Shaping a minibinder against a LytTR family protein

The target was a LytTR family DNA-binding domain-containing protein from Bacilli.

Target sequence: MQDEIINNLKYCYDSIIKQKKYAKSLFKFSVNSTTYFIDINDILFIESSHIPHLLTLATVDSKYNFYGKISDIDKDYENLYKISRSCLVNPQNIKKIEFNKREIYLKENFVKKFSLSKSKFLKAYQP

Starting binder: QKYDFSILNFPDPKFKKFMKKVLQKFFKFLENGDDKKTLNEVFKLIKKLAKKLGMTPKEVIFLLKIALRKIIEQQLKEEKQ

Folding the sequences together gives this model.
Amino acid sequence: MQDEIINNLKYCYDSIIKQKKYAKSLFKFSVNSTTYFIDINDILFIESSHIPHLLTLATVDSKYNFYGKISDIDKDYENLYKISRSCLVNPQNIKKIEFNKREIYLKENFVKKFSLSKSKFLKAYQP
Amino acid sequence: QKYDFSILNFPDPKFKKFMKKVLQKFFKFLENGDDKKTLNEVFKLIKKLAKKLGMTPKEVIFLLKIALRKIIEQQLKEEKQ
Repeated sequence: MQDEIINNLKYCYDSIIKQKKYAKSLFKFSVNSTTYFIDINDILFIESSHIPHLLTLATVDSKYNFYGKISDIDKDYENLYKISRSCLVNPQNIKKIEFNKREIYLKENFVKKFSLSKSKFLKAYQP
Repeated sequence: QKYDFSILNFPDPKFKKFMKKVLQKFFKFLENGDDKKTLNEVFKLIKKLAKKLGMTPKEVIFLLKIALRKIIEQQLKEEKQ
């Protein structure tokens, strides 16, 4: 647990020095018999739908629907940030944040609401 | 290498100072290889920062990665000049 956290930071350092992406920058999911590997840098958001366990993943150019849980993805993918119970975003794709409306503006004109409890992190997050 | 921490733009000056302390200890960890003692010290500082900010360790790691990238990229840019 401690080692995994520090190794994450070490991995980040190594990638910056060598000017390359992380080795685990792919998001993996399956739809029926097809497995997709999506560059996390292209992910804008992953959110729940009104259909139980059916999630929508939006990239810069595509949308996908697949079964999963927001909590599992939050646990498994350290480069995605949970902004509410129902939504993960890639913070690298945030264009602006309107704190009085609790809105995050993502690339491709997507707007998502965030929980008030996330305000401290979002105010500190300045790419 | 000497990193310029003054380029970090964080609203709370106390957070900026503590962030610098965490990153300096992290650089010492890297210099010492797999030094378990230094690794534990870095982890303890991260937990203390998370508690002070009312954030999770994951949230603090996100912020540390951003800071790390900024200071390293600035240093690399200056070395090319």

Every structure and outcome here was computed, with designs judged at their predicted interface, and none was measured.

The first step put methionine in place of the binder's Phe62, which lay in its third helix against the target's Asn79, Pro91 and Phe121. With this mutation, predicted affinity rose, and it was kept. Met62 traded Asn79 for the target's Tyr81, suggesting that a flexible nonpolar chain fitted better than a rigid ring.

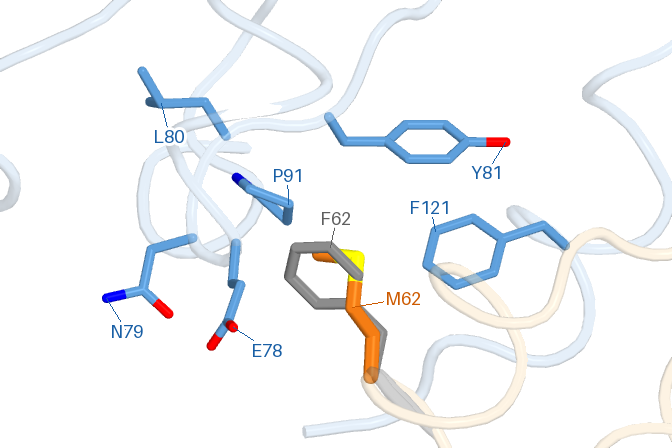
Methionine (orange) in place of Phe62 (gray), with the target's Tyr81, Pro91 and Phe121 in blue. In every panel, a dashed line is a polar contact in that particular model; the text counts only contacts that most of the models share.

Step two tried glycine in place of Asn9, threonine in place of Ile61 and asparagine in place of Ile66. These binder residues had met, respectively, the target's Gln126, its Ile5 and its tail from Tyr125 to Pro127. The modelled complex was more stable, and all three stayed. Thr61 met the target's Asn8, while Asn66 hydrogen-bonded to Tyr125 and the Gln126 backbone, perhaps suiting the tail's polar groups.

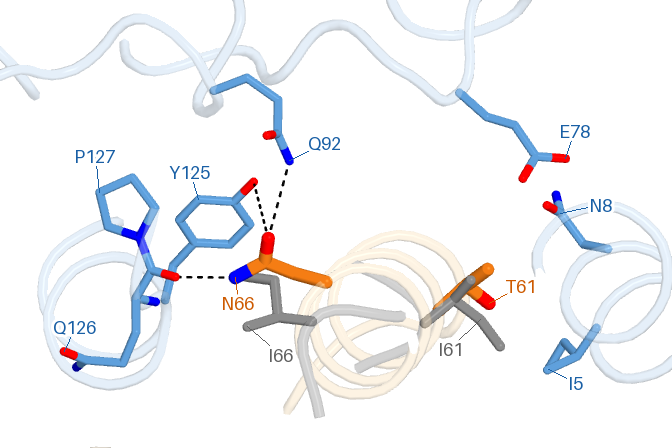
Asparagine in place of Ile66 and threonine in place of Ile61, with the target's Asn8, Tyr125 and Gln126.

Next came tryptophan in place of Tyr3, alanine in place of Val42, glutamate in place of Met62 and glutamate in place of Lys80. Of these, only Val42, against the target's Ile6, and Met62, in its Pro91 patch, made substantial contact. Computationally, the variant bound far less favorably than the best design so far. No reliable pose emerged; burying a charge at 62 was one possible cause.

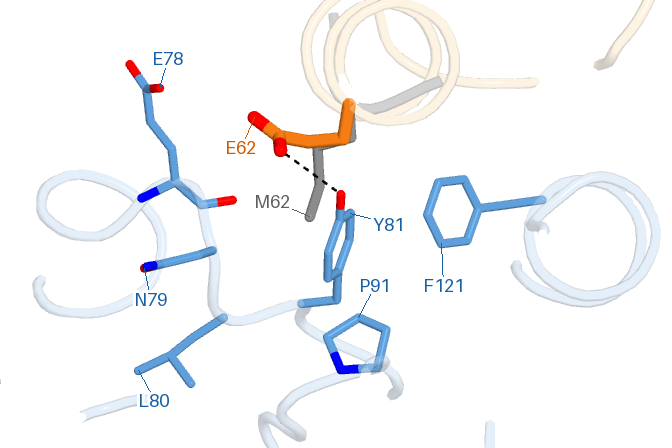
Glutamate in place of Met62, with the target's Tyr81, Pro91 and Phe121.

Step four used valine in place of Phe27, arginine in place of both Met62 and Leu63, and tyrosine in place of Lys70. Phe27 touched the target's Tyr13, the middle pair shared its Phe121, and Lys70 hydrogen-bonded to its tail. By the model's reckoning, this was a far weaker binder. Its placement was uncertain, but charges probably suited that nonpolar surface poorly.

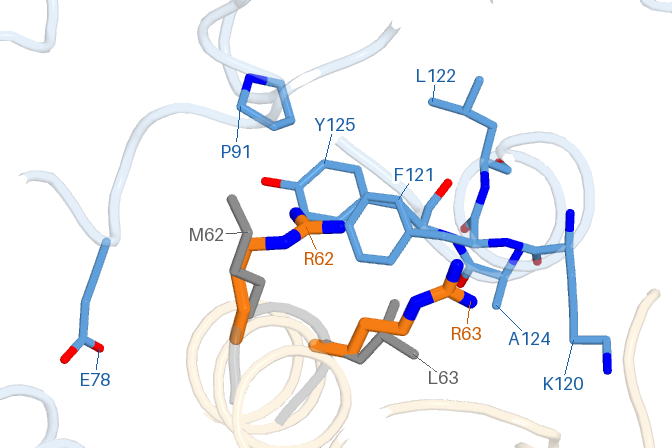
Arginine in place of Met62 and Leu63, laid onto the earlier pose, with the target's Phe121 and Tyr125.

Step five was glycine in place of Leu39, which rested on the target's Ile6 from the binder's second helix. Predicted affinity held about steady, and the mutation was not adopted. Glycine scarcely reached Ile6, so that contact seemed dispensable.

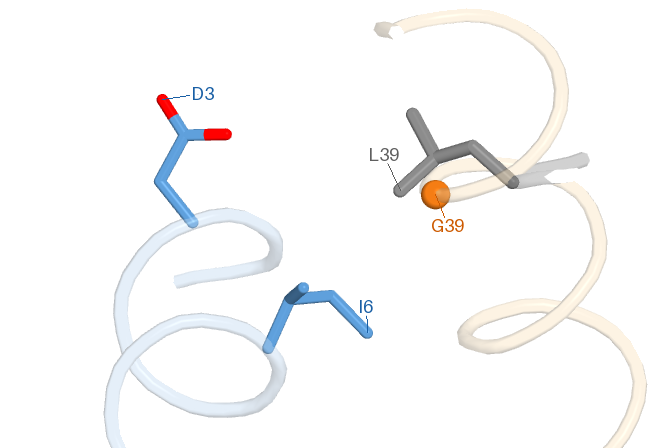
Glycine in place of Leu39, with the target's Asp3 and Ile6.

Step six introduced tyrosine in place of Gly9, isoleucine in place of Phe10 and histidine in place of Lys58. The first two sat by the target's Gln126, while Lys58 formed a salt bridge with its Asp74 and hydrogen bonds to nearby backbone. The predicted complex was far less stable. His58 only leaned on the target's Glu78, probably lacking lysine's reach and dependable charge.

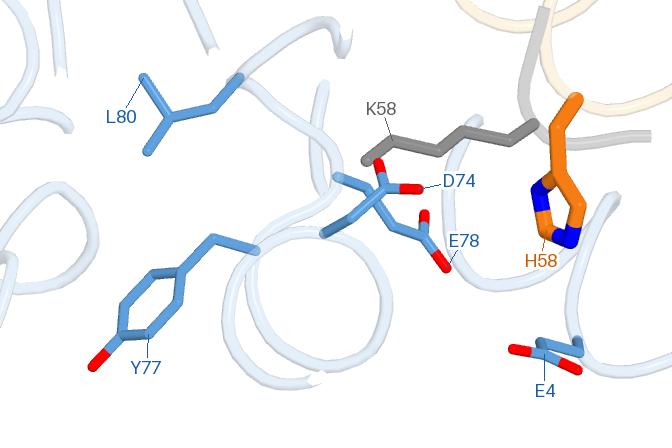
Histidine in place of Lys58, with the target's Asp74, Tyr77 and Glu78.

Then came glutamate in place of Phe10, phenylalanine in place of Leu63, methionine in place of Leu64 and histidine in place of Asn66. Leu64 touched the target's Leu9, and the others lay near its C-terminus, with Leu63 against Phe121, Ala124 and Tyr125. Computed binding was much less favorable. Phe63 retained only Ala124, hinting that shape mattered alongside hydrophobicity.

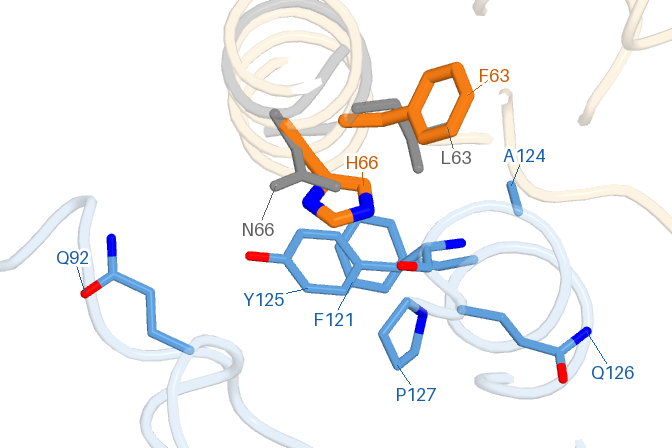
Histidine in place of Asn66 and phenylalanine in place of Leu63, with the target's Phe121, Ala124 and Tyr125.

Step eight combined glycine in place of Leu39, glutamate in place of Leu53, leucine in place of Met55 and alanine in place of Leu64. Positions 39 and 64 touched the target's Ile6 and Leu9, respectively, and the other two met its Lys120. The model judged this a stronger binder, and all four were carried forward. Glu53 added a salt bridge to Lys120 and Leu55 reached Phe121, plausibly outweighing the packing given up.

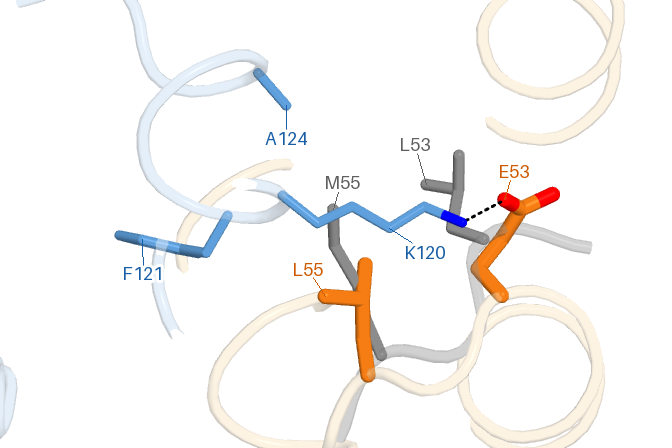
Leucine in place of Met55 and glutamate in place of Leu53, with the target's Lys120 and Phe121.

Step nine tried aspartate in place of Glu59, glutamate in place of Arg69 and valine in place of Lys70. The originals had engaged the target's Tyr81 and Phe121, its Ile16 and its tail, respectively. Predicted affinity fell sharply. Asp59 seemed too short to hydrogen-bond with Tyr81, and valine could not reproduce lysine's bonds to the tail.

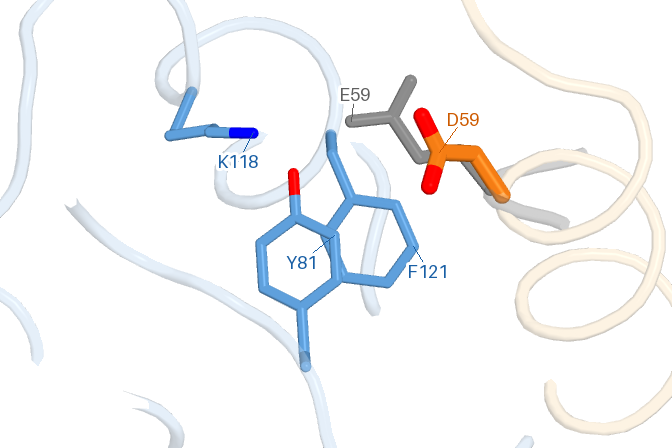
Aspartate in place of Glu59, with the target's Tyr81 and Phe121.

Step ten put tyrosine in place of Asn66, which touched the target's Tyr125 and hydrogen-bonded to the Gln126 backbone. The modelled complex was less stable. Tyr66 kept both interactions, but the binder's Lys70 lost Gln126, so the ring may have crowded its neighbor.

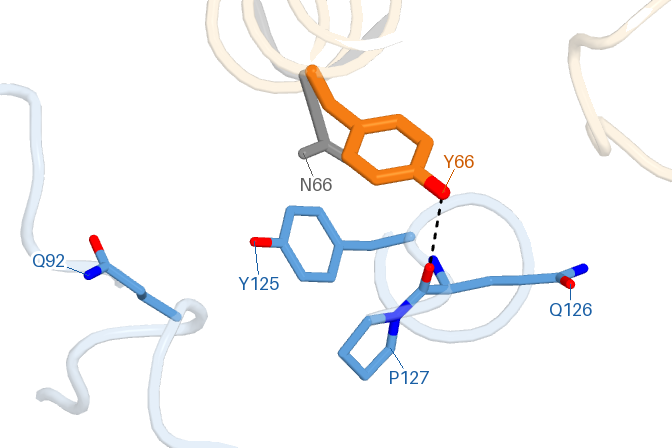
Tyrosine in place of Asn66, with the target's Tyr125 and Gln126.

Next were tyrosine in place of Glu53, glycine in place of Ala64, proline in place of Lys70 and leucine in place of Ile72. Glu53 held the target's Lys120, Ala64 grazed its Leu9, Lys70 held its tail, and Ile72 covered its Tyr13, Ile16 and Ile17. Computationally, the variant bound less favorably. Leu72 preserved that packing, so likelier causes were the lost salt bridge, the lost tail bonds, or glycine and proline unsettling the helix.

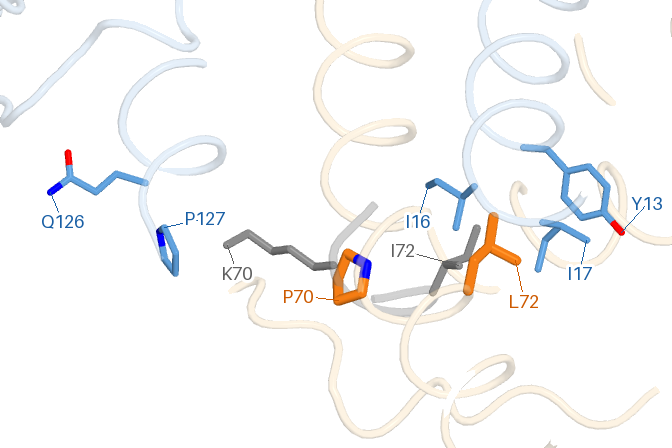
Leucine in place of Ile72 and proline in place of Lys70, with the target's Tyr13, Ile16 and Gln126.

Step twelve used proline in place of Phe26, methionine in place of Ile46 and glycine in place of Arg69. Phe26 covered the target's Leu9, Lys10 and Tyr13, Ile46 brushed its Ile5 and Leu9, and Arg69 met its Ile16. By the model's reckoning, binding was far weaker. The binder shifted, leaving Pro26 against the target's Cys12, perhaps because proline distorted the binder's first helix.

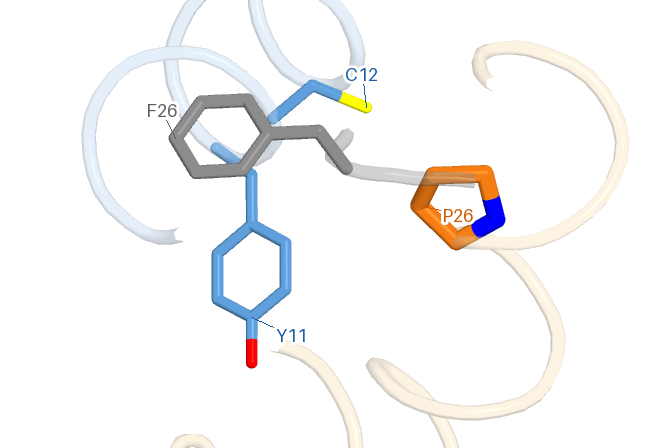
Proline in place of Phe26, with the old binder laid onto the new pose beside the target's Tyr11 and Cys12.

Step thirteen brought leucine in place of Phe29, arginine in place of Glu59, lysine in place of Leu63 and histidine in place of Arg69. Phe29 touched the target's Ile6, Arg69 its Ile16, and the middle pair its Phe121. Predicted affinity dropped steeply. The pose moved, and neither Arg59 nor Lys63 found a steady partner, suggesting that positive charge was unwelcome there.

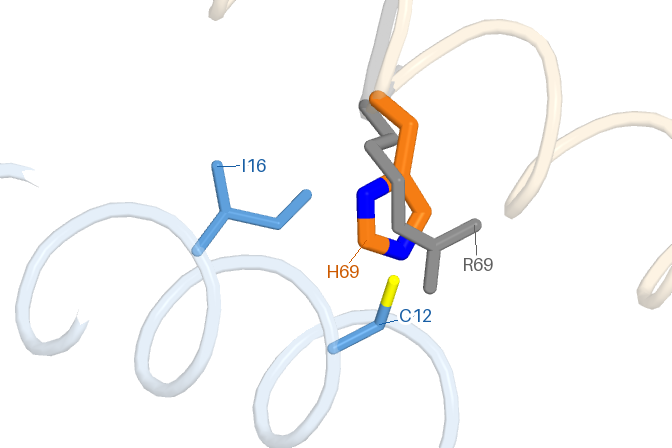
Histidine in place of Arg69, with the old binder laid onto the new pose beside the target's Cys12 and Ile16.

Then came leucine in place of Phe10, alanine in place of Phe29 and proline in place of Leu63, positions that met the target's Ala124, Ile6 and Phe121 patch, respectively. The predicted complex was much less stable. Ala29 lost Ile6, and Pro63 lost Ala124 and may have strained its helix.

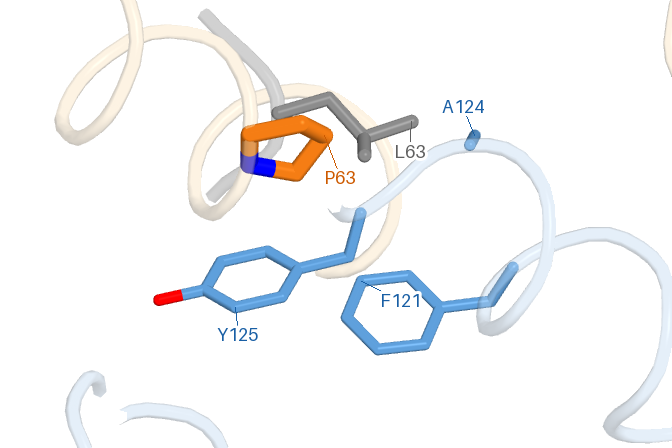
Proline in place of Leu63, with the target's Phe121, Ala124 and Tyr125.

Step fifteen tried glutamate in place of Lys17, serine in place of Asn40, methionine in place of Lys65 and leucine in place of Glu73. Only Lys65 was well engaged, hydrogen-bonding to the target's Asn8 and Asn79 and touching Cys12. Computed binding was more favorable, and all four stayed. Met65 lay against the target's Asn8, Leu9 and Cys12, and Leu73 against its Ile16, so added nonpolar contact probably helped.

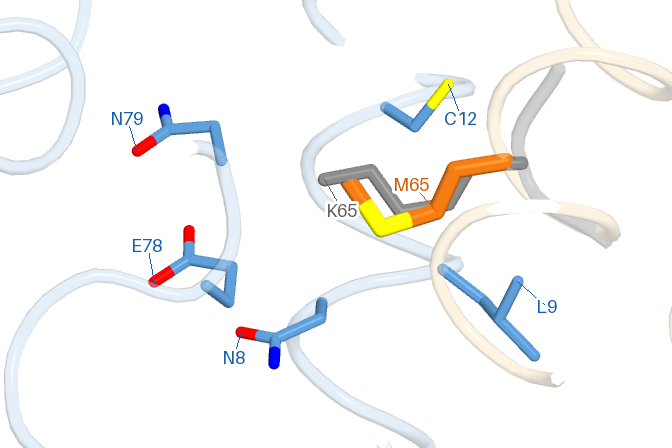
Methionine in place of Lys65, with the target's Asn8, Leu9 and Cys12.

Step sixteen put tyrosine in place of Phe26, tryptophan in place of both Asp34 and Ile46, and phenylalanine in place of Ile72. All faced the target's N-terminal helix, where Asp34 paired with Lys10. The model rated this a weaker binder. The rings made new contacts, but the salt bridge vanished and the binder's Tyr26, Phe27 and Leu68 were off the target's Tyr13, possibly through crowding.

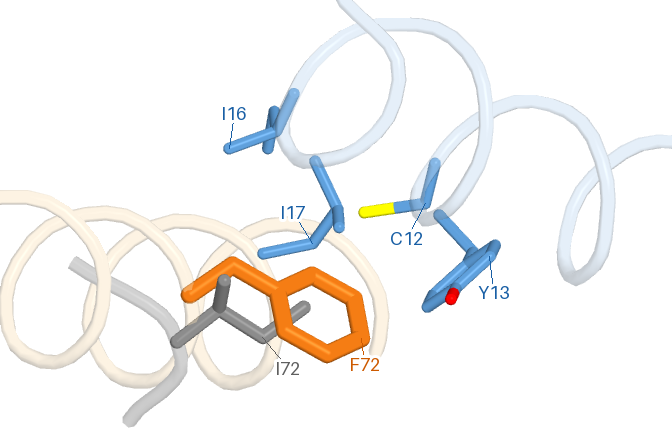
Phenylalanine in place of Ile72, with the target's Cys12, Tyr13, Ile16 and Ile17.

Next came aspartate in place of Glu53, asparagine in place of Leu63 and glutamine in place of Arg69. These had engaged the target's Lys120, its Phe121 patch, and its Ile16 and Gln92, respectively. Predicted affinity fell a long way. Gln69 kept its partners, but Asp53 lost the salt bridge and Asn63 retained only Tyr125, making those two likelier causes.

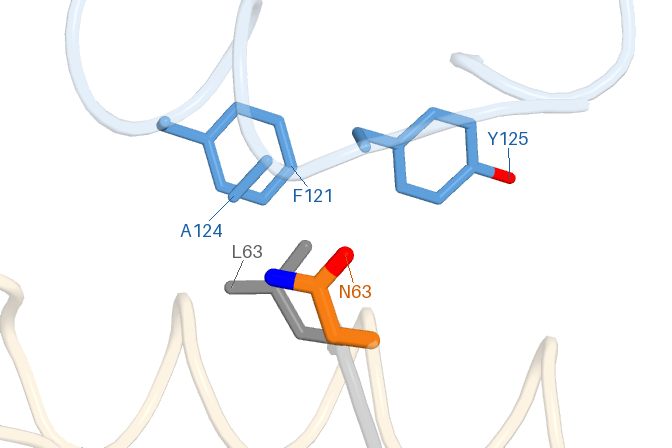
Asparagine in place of Leu63, with the target's Phe121, Ala124 and Tyr125.

Step eighteen used lysine in place of Tyr3, glutamate in place of Leu63 and alanine in place of Leu76. Tyr3 grazed the target's Tyr13, Leu63 sat on its Phe121 patch, and Leu76 touched its Ile17. The modelled complex was far less stable. Ala76 lost its contact, while Glu63 kept leucine's partners and gained a hydrogen bond, which may not have repaid burying a charge.

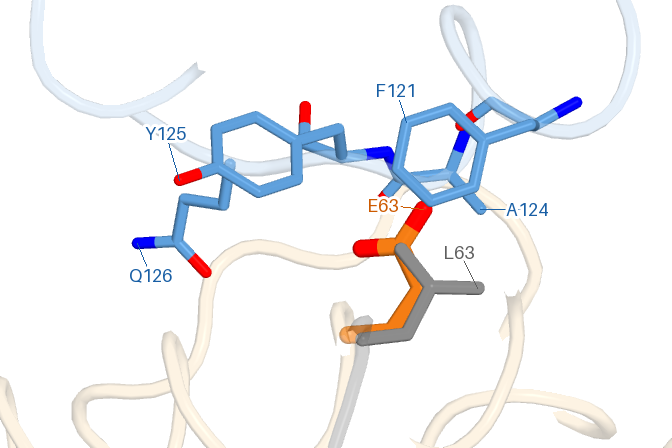
Glutamate in place of Leu63, with the target's Phe121, Ala124 and Tyr125.

Step nineteen combined histidine in place of Phe29, threonine in place of Ser40, aspartate in place of Glu53 and glutamine in place of Ile72. In order, these lay by the target's Ile6, Gln2, Lys120 and Ile16. Computationally, binding was less favorable. Thr40 hydrogen-bonded to Gln2, but Asp53 again missed the salt bridge, and His29 and Gln72 set polar groups on nonpolar surfaces, a probable cost.

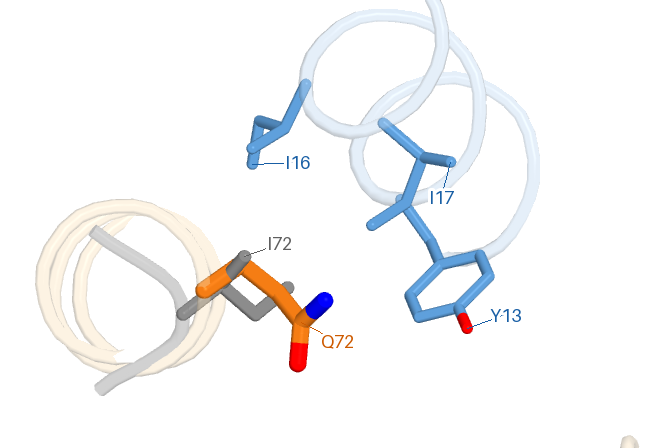
Glutamine in place of Ile72, with the target's Tyr13, Ile16 and Ile17.

The overall best came from step fifteen and included the mutations of steps one, two and eight. It had a confidently modelled interface and was predicted to bind far better than the start.

Final binder: QKYDFSILGFPDPKFKEFMKKVLQKFFKFLENGDDKKTGSEVFKLIKKLAKKEGLTPKEVTMLAMNALRKIILQQLKEEKQ

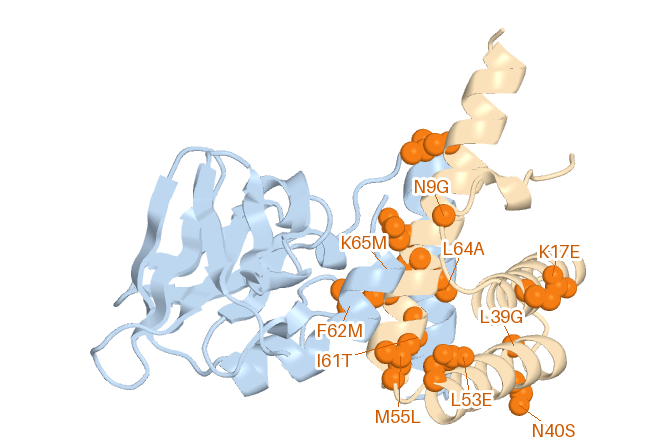
The final complex, with the target pale blue, the binder pale orange and the changed side chains as orange spheres.

Along the target's N-terminal helix, the predictions favored nonpolar binder residues: phenylalanines at 26, 27 and 29, with Leu30, Met65, Ile72, Leu73 and Leu76. Around the target's Phe121, they favored Leu55, Met62 and Leu63. Every variant replacing Leu63 fared far worse, although each carried other mutations too.

The favored polar residues had specific partners on the target: Glu53 with Lys120, Lys58 with Asp74, Glu59 with Tyr81, and a compact Asn66 with Gln92 and Tyr125. The predictions argued against charge at binder positions 62 and 63, shorter acids at 53 and 59, rings at 66 and prolines within helices, though among these only tyrosine at 66 was tested alone.